Substitutions in a Minibinder Directed at an Aquimarina NUMOD1 Protein

The target was a NUMOD1 domain-containing protein from Aquimarina, possibly represented here by a single domain. Its binding site spanned helices and loops rich in lysine, interspersed with arginine, threonine and tyrosine.

Target sequence: MPSKTIKMDGREYYVVDKAVMKDLVHEAYIKEKTTTNQSVCTAKKAKEILGCRTTKFYQIQKDPKCKLRKSTVKGKYILASVHEELKRISNS

The starting design, a minibinder of 85 residues, faced this site with its second and third helices.

Starting sequence: SRFGREFEQLLRDILQRVRSVRSERELQRLGRNAAERLDDILERYEDEYEDEAEEVQRISSEMVDRWLDVLIEARDLFEEIMENQ

The two are predicted to dock like this:
Amino acid sequence: MPSKTIKMDGREYYVVDKAVMKDLVHEAYIKEKTTTNQSVCTAKKAKEILGCRTTKFYQIQKDPKCKLRKSTVKGKYILASVHEELKRISNS
Amino acid sequence: SRFGREFEQLLRDILQRVRSVRSERELQRLGRNAAERLDDILERYEDEYEDEAEEVQRISSEMVDRWLDVLIEARDLFEEIMENQ
């Protein structure tokens, strides 16, 4: 949805539909909670959990359905997301 | 770099070998063998540069992207060859 602005008292204000704002806040909250409450792991550990080698590991990350999430710790993955991805590929 | 040269040679080998592929089964075998060769290269690369994990992951992902592009090219070439038989 394109954003709209209005001008009032020499200031420009951002107007966002209430439903869109609710969705954005919900997505941000889930992401923050998952990140702050979850352990991290190396790519090596992630590959061990998934039972795959390096080529497959990066290939699956190109899939828009992939559940893997990188941590704010550079070079690390959110451990729970690795288990989510394992569950996803096991149910296929 | 050494890993870059090995990688580029792998990509060239894929396109050269596909010219000798005569069936879908042989093409699938070429793809699996190429994936194993890429894994061997990338695992040595990642082991050697473990302290630079973020950069290594980025470069490894880019190599996989290029490798996938070459596999698509190989498939196209195989189909062209089969159409001329």

Binding was never measured; all structures and effects described here were computational predictions. Each step made substitutions in the working design, the best binder up to that point, and was compared with it.

The first step, L68M, replaced a leucine in the third helix that rested against target Gln59. With L68M, the binder was predicted to grip the target better, and the variant became the working design. Met68 only grazed Gln59, and binder Asp39 stopped packing against target Thr55, so the contacts did not explain the gain.

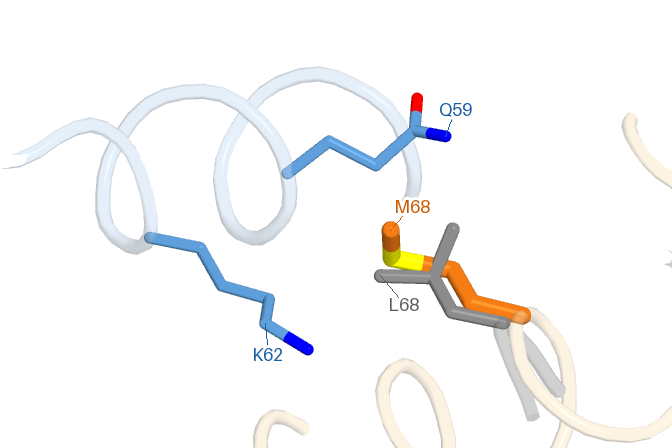
L68M near target Gln59 and Lys62, with the old side chain in gray, the new one in orange and target residues in blue. In every panel, a dashed line is a polar contact in that particular model; a bond that most other predictions lack is treated as absent in the text.

D39S altered a second-helix aspartate that formed a salt bridge with target Arg53 and hydrogen bonds to the backbone of Thr54 and Thr55 and the Thr55 side chain. Predicted affinity fell sharply, and the substitution was discarded. The variant could not be placed reliably on the target. Serine, shorter and uncharged, probably could not replace a carboxylate that both paired with arginine and accepted hydrogen bonds.

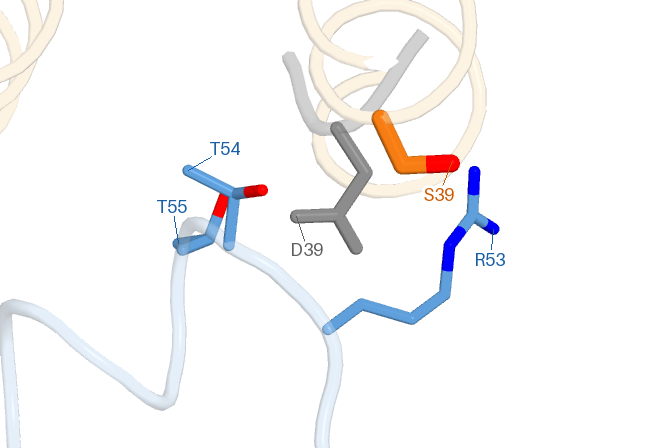
D39S overlaid on the earlier pose, with target Arg53, Thr54 and Thr55.

D69E lengthened a third-helix acid that had no stable contact with the target. The calculations suggested that binding was essentially unchanged, and Asp69 was retained. Glu69 found no partner either, as might be expected when the same charge is kept away from the interface.

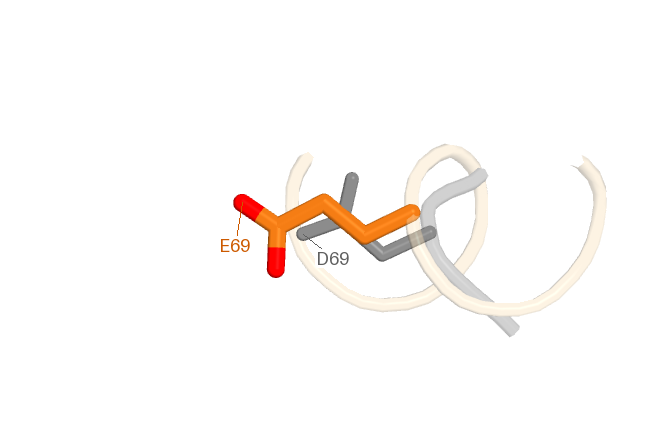
D69E, with no target residue near enough to draw.

D39S/E46D combined the serine substitution with a shortening of Glu46, which paired with target Lys47 and hydrogen-bonded to Tyr58. Once both were introduced, the modelled interaction weakened greatly, and neither was kept. No dependable binding arrangement emerged. Since D39S alone had done the same, the step revealed little about position 46.

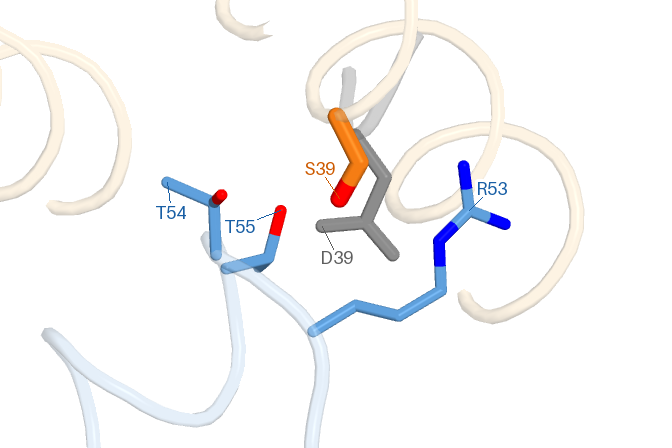
D39S from D39S/E46D, overlaid on the earlier pose, with target Arg53, Thr54 and Thr55.

D39E/L42F lengthened the acid facing target Arg53 and enlarged Leu42, which lay against target Thr54. The pair pushed predicted binding far downward and was rejected. The binder's position became uncertain even though the charge was preserved. Glutamate may have overreached the backbone hydrogen bonds, or the phenyl ring may have crowded Thr54.

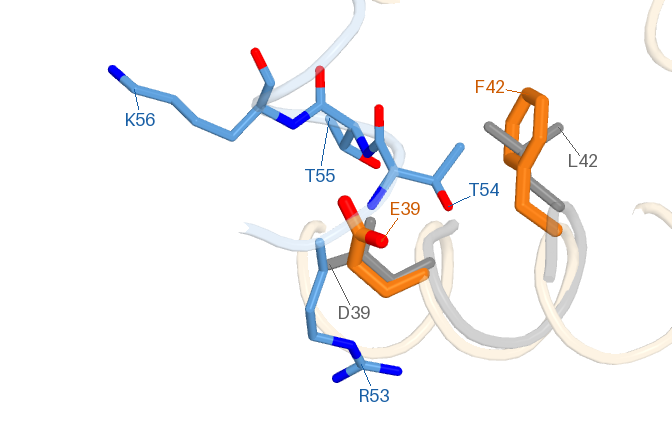
D39E/L42F overlaid on the earlier pose, with target Arg53, Thr54, Thr55 and Lys56.

D39N/E54L/D65L neutralized Asp39 along with two third-helix acids: Glu54, which touched target Lys74, and Asp65, which formed a salt bridge with target Lys62. Binding was evaluated computationally and suffered badly, so the working design stood. No credible complex was obtained. Removing three negative charges opposite a basic surface was a plausible cause, although their separate effects were unknown.

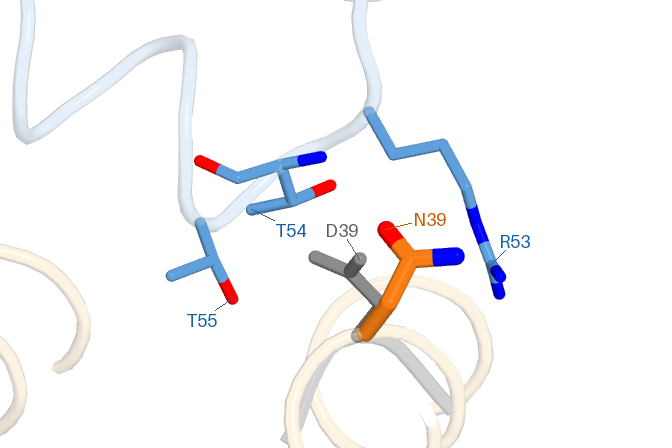
D39N from D39N/E54L/D65L, overlaid on the earlier pose, with target Arg53, Thr54 and Thr55.

I59V/M68L/R75I restored leucine in place of Met68, which brushed target Gln59, and changed binder Ile59 and Arg75, neither in regular contact with the target. With these substitutions, the predicted grip was much worse, and they were dropped. The variant had no well-defined placement. Because the starting design had accommodated Leu68, the other two changes probably contributed, perhaps by disturbing the binder's own helical packing.

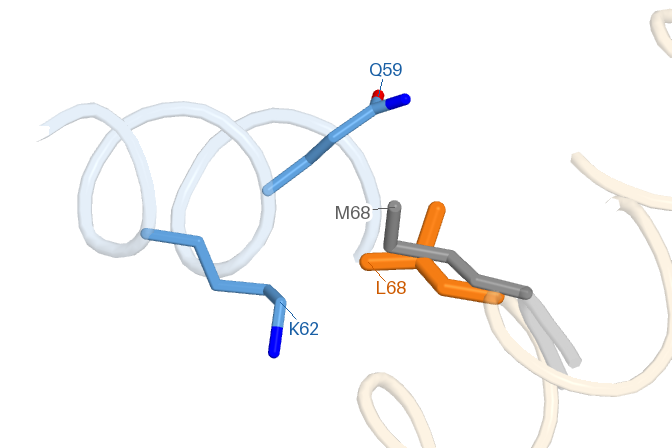
M68L from I59V/M68L/R75I, with target Gln59 and Lys62.

S60W put tryptophan in place of a small third-helix residue lying against target Tyr58. Predicted affinity dropped steeply, and Ser60 was retained. The binder no longer settled into a reliable position, most likely because the indole was too bulky for the space where the helix approached the tyrosine.

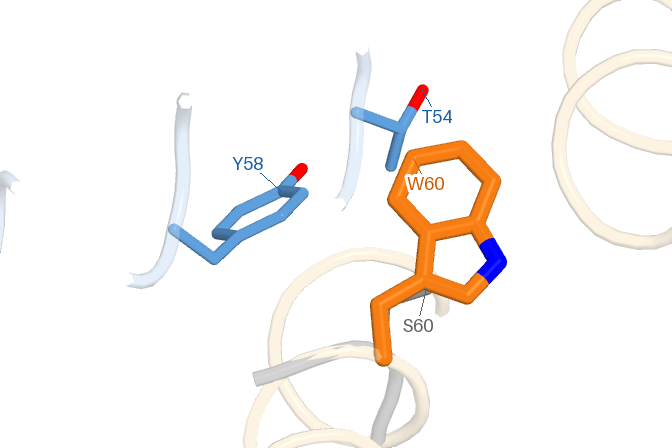
S60W with target Thr54 and Tyr58.

A35E/S60A changed Ala35, a second-helix residue in marginal contact with target Thr55, together with the serine beside target Tyr58. The calculations indicated that the pair strengthened binding greatly, and both substitutions entered the working design. Glu35 now lay against Thr55, as did binder Val64, while Ala60 maintained the contact with Tyr58. Glutamate offered reach and a charge suited to the basic site, and alanine offered a small, helix-favoring surface for the ring. Either or both could have produced the gain.

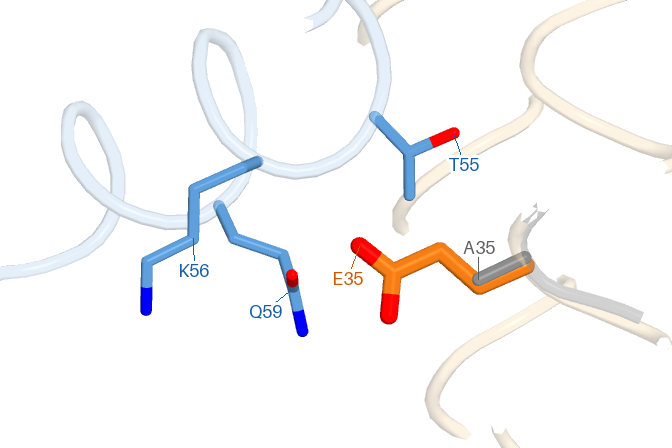
A35E from A35E/S60A, with target Thr55, Lys56 and Gln59.

Q28V/V70T/L77I altered Gln28 in the second helix and Val70 and Leu77 in the third, all without persistent target contacts. Once these were introduced, the modelled interaction remained much as before, and they were not adopted. The new residues also stayed clear of the target, which probably explained the tolerance.

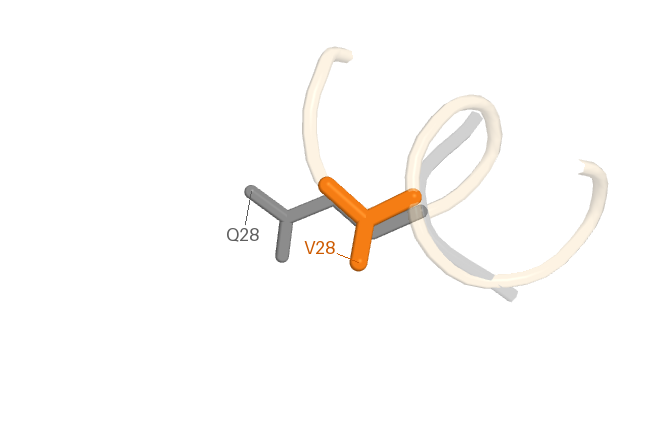
Q28V from Q28V/V70T/L77I, with no target residue near enough to draw.

F7V/R58E/D65G changed Phe7 in the first helix and Arg58 in the third, neither steadily touching the target, and removed the aspartate paired with target Lys62. Together they pushed predicted binding upward and were carried forward. Val7 and Glu58 remained outside the interface, and Gly65 only skimmed Lys62, but binder Met68 now lay against that lysine and binder Glu46 against target Thr54. The salt bridge was evidently dispensable in this combination. Glycine may have allowed a closer approach, or the charge reversal at position 58 may have favored the basic target.

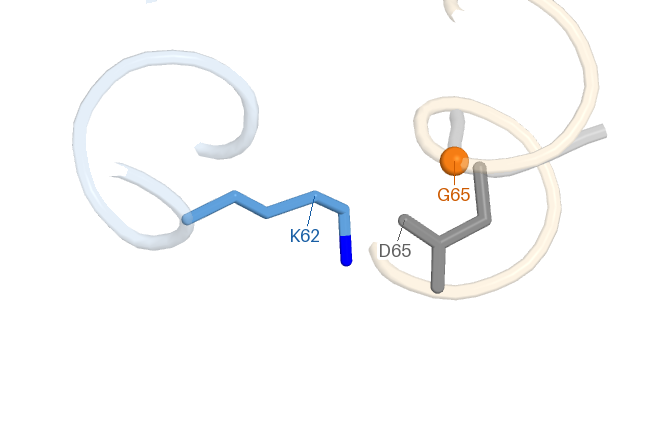
D65G from F7V/R58E/D65G, with target Lys62.

E26Q neutralized a second-helix glutamate with no lasting target contact. Binding was evaluated computationally and was neither appreciably helped nor hurt, so Glu26 stayed. Gln26 was likewise unengaged, suggesting that charge at this position mattered little.

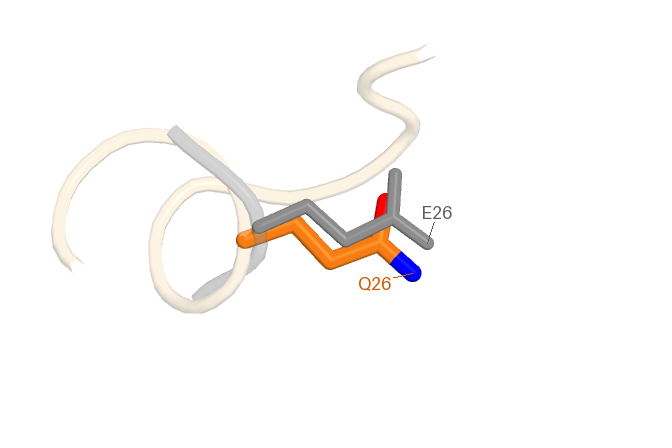
E26Q, with no target residue near enough to draw.

E35R/L42E reversed the charge of Glu35, next to target Thr55, and made Leu42, next to target Thr54, acidic. With this pair, the binder was predicted to grip far less well, and both were set aside. No trustworthy arrangement was found. Arginine may have been repelled by the basic site, while glutamate may have buried a charge where leucine had supplied a nonpolar surface.

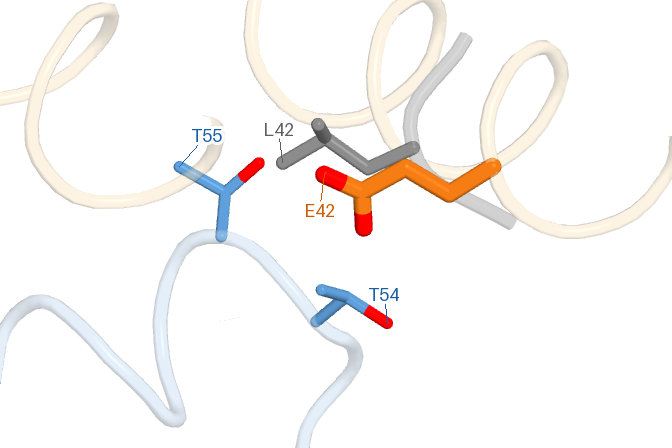
L42E from E35R/L42E, overlaid on the earlier pose, with target Thr54 and Thr55.

E36S/D39L/E54Q replaced Glu36 and Glu54, which lightly touched target Arg53 and Lys74 respectively, and Asp39 with its salt bridge and hydrogen bonds. Predicted affinity declined severely, and the variant was rejected. Its placement was unresolved. Leucine could make none of the aspartate's polar side-chain interactions, a likely cause given D39S, though the other lost charges may have contributed.

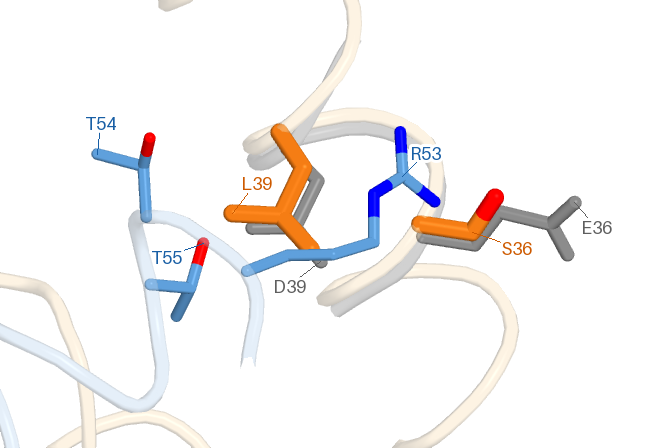
D39L and E36S from E36S/D39L/E54Q, overlaid on the earlier pose, with target Arg53, Thr54 and Thr55.

Q28V/D47E changed two second-helix residues that did not consistently reach the target. The calculations suggested that binding stayed about level, and the working design was kept. Neither Val28 nor Glu47 gained a contact, consistent with the earlier tolerance of valine at position 28.

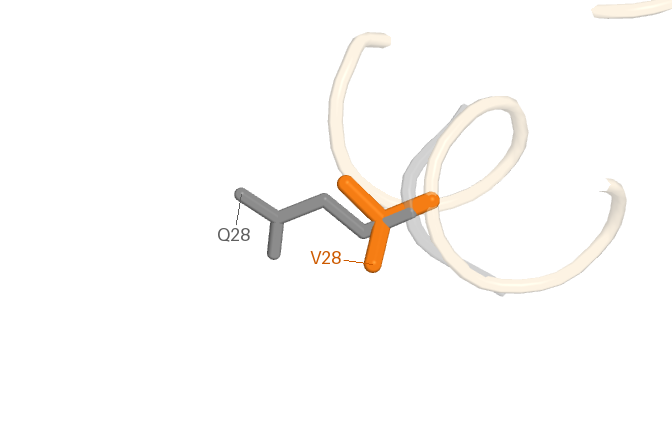
Q28V from Q28V/D47E, with no target residue near enough to draw.

L42I/M68V placed β-branched residues at Leu42, against target Thr54, and Met68, against target Gln59 and Lys62. Once they were introduced, the modelled interaction weakened substantially, and neither was adopted. The binder shifted: Ile42 touched both Thr54 and Tyr58, while Val68 lost steady contact. Binder Glu35 and Glu46 gained hydrogen bonds to target Thr55 and Tyr58 respectively, but binder Leu38 left Thr55. Asp39 now pressed on Thr54, losing its hydrogen bond to that backbone and its packing against Arg53. Valine was probably too short, and isoleucine's branching may have displaced the second helix.

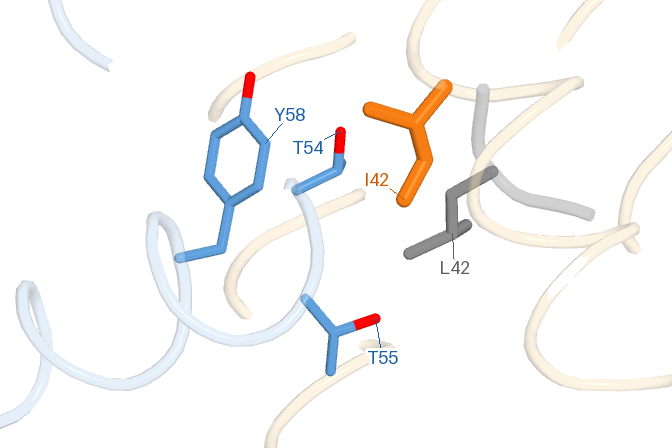
L42I from L42I/M68V, with target Thr54, Thr55 and Tyr58.

G31Q added a side chain at a second-helix glycine that had no stable target contact. It pushed predicted binding strongly downward and was discarded. Gln31 made no such contact either, leaving the loss unexplained by the interface. The binder's own fold may have needed the space left by glycine.

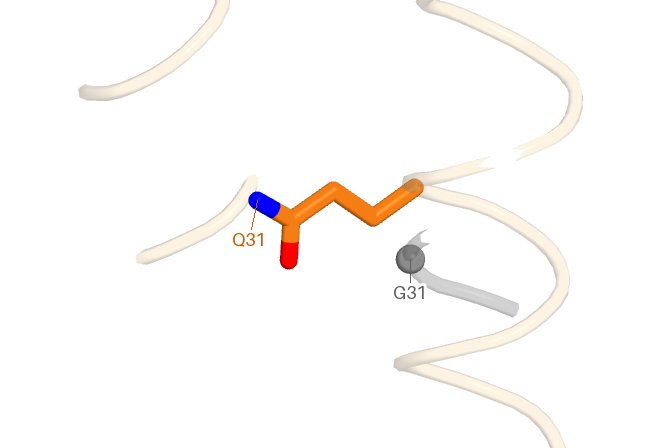
G31Q, with no target residue near enough to draw.

The best design overall therefore carried F7V/A35E/R58E/S60A/D65G/L68M. It was predicted to bind far better than the starting design, with a confidently modelled interface.

Final sequence: SRFGREVEQLLRDILQRVRSVRSERELQRLGRNAEERLDDILERYEDEYEDEAEEVQEIASEMVGRWMDVLIEARDLFEEIMENQ

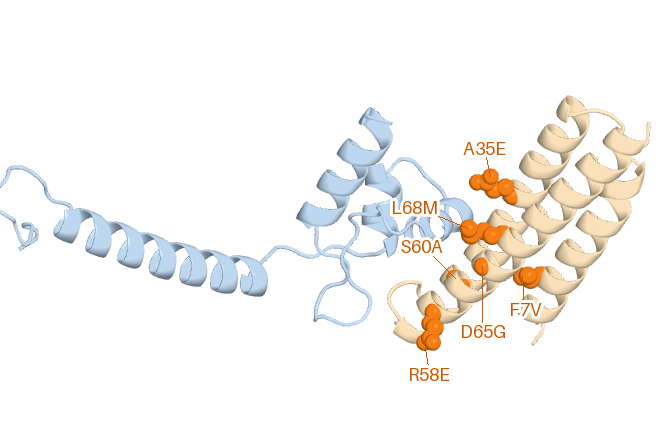
The final complex, with the target in pale blue, the binder in pale orange and side chains differing from the start as orange spheres.

The predictions favored, above all, an aspartate at binder position 39, pairing with target Arg53 and hydrogen-bonding to Thr54 and Thr55. Every variant lacking it fared far worse, although only serine was tested alone. Around it, binder Asp40 and Glu43 also paired with Arg53, and Glu46 with Lys47. Toward the edge, binder Asp51 and Gln57 hydrogen-bonded to the backbone of target Lys44 and Gly75 respectively.

The favored design covered target Thr55 with Glu35, Leu38, Val64 and Trp67, and Thr54 with Leu42. Target Tyr58 was met by Gln57 and the compact Ala60, Ser61 and Val64, while the long, flexible Met68 reached Gln59 and Lys62 without an acid at position 65. The predictions argued against replacing Asp39, adding bulk at position 60 or giving Gly31 a large side chain. Less conclusively, because the substitutions came in combination, they also disfavored arginine at position 35, valine at position 68 and departures from leucine at position 42.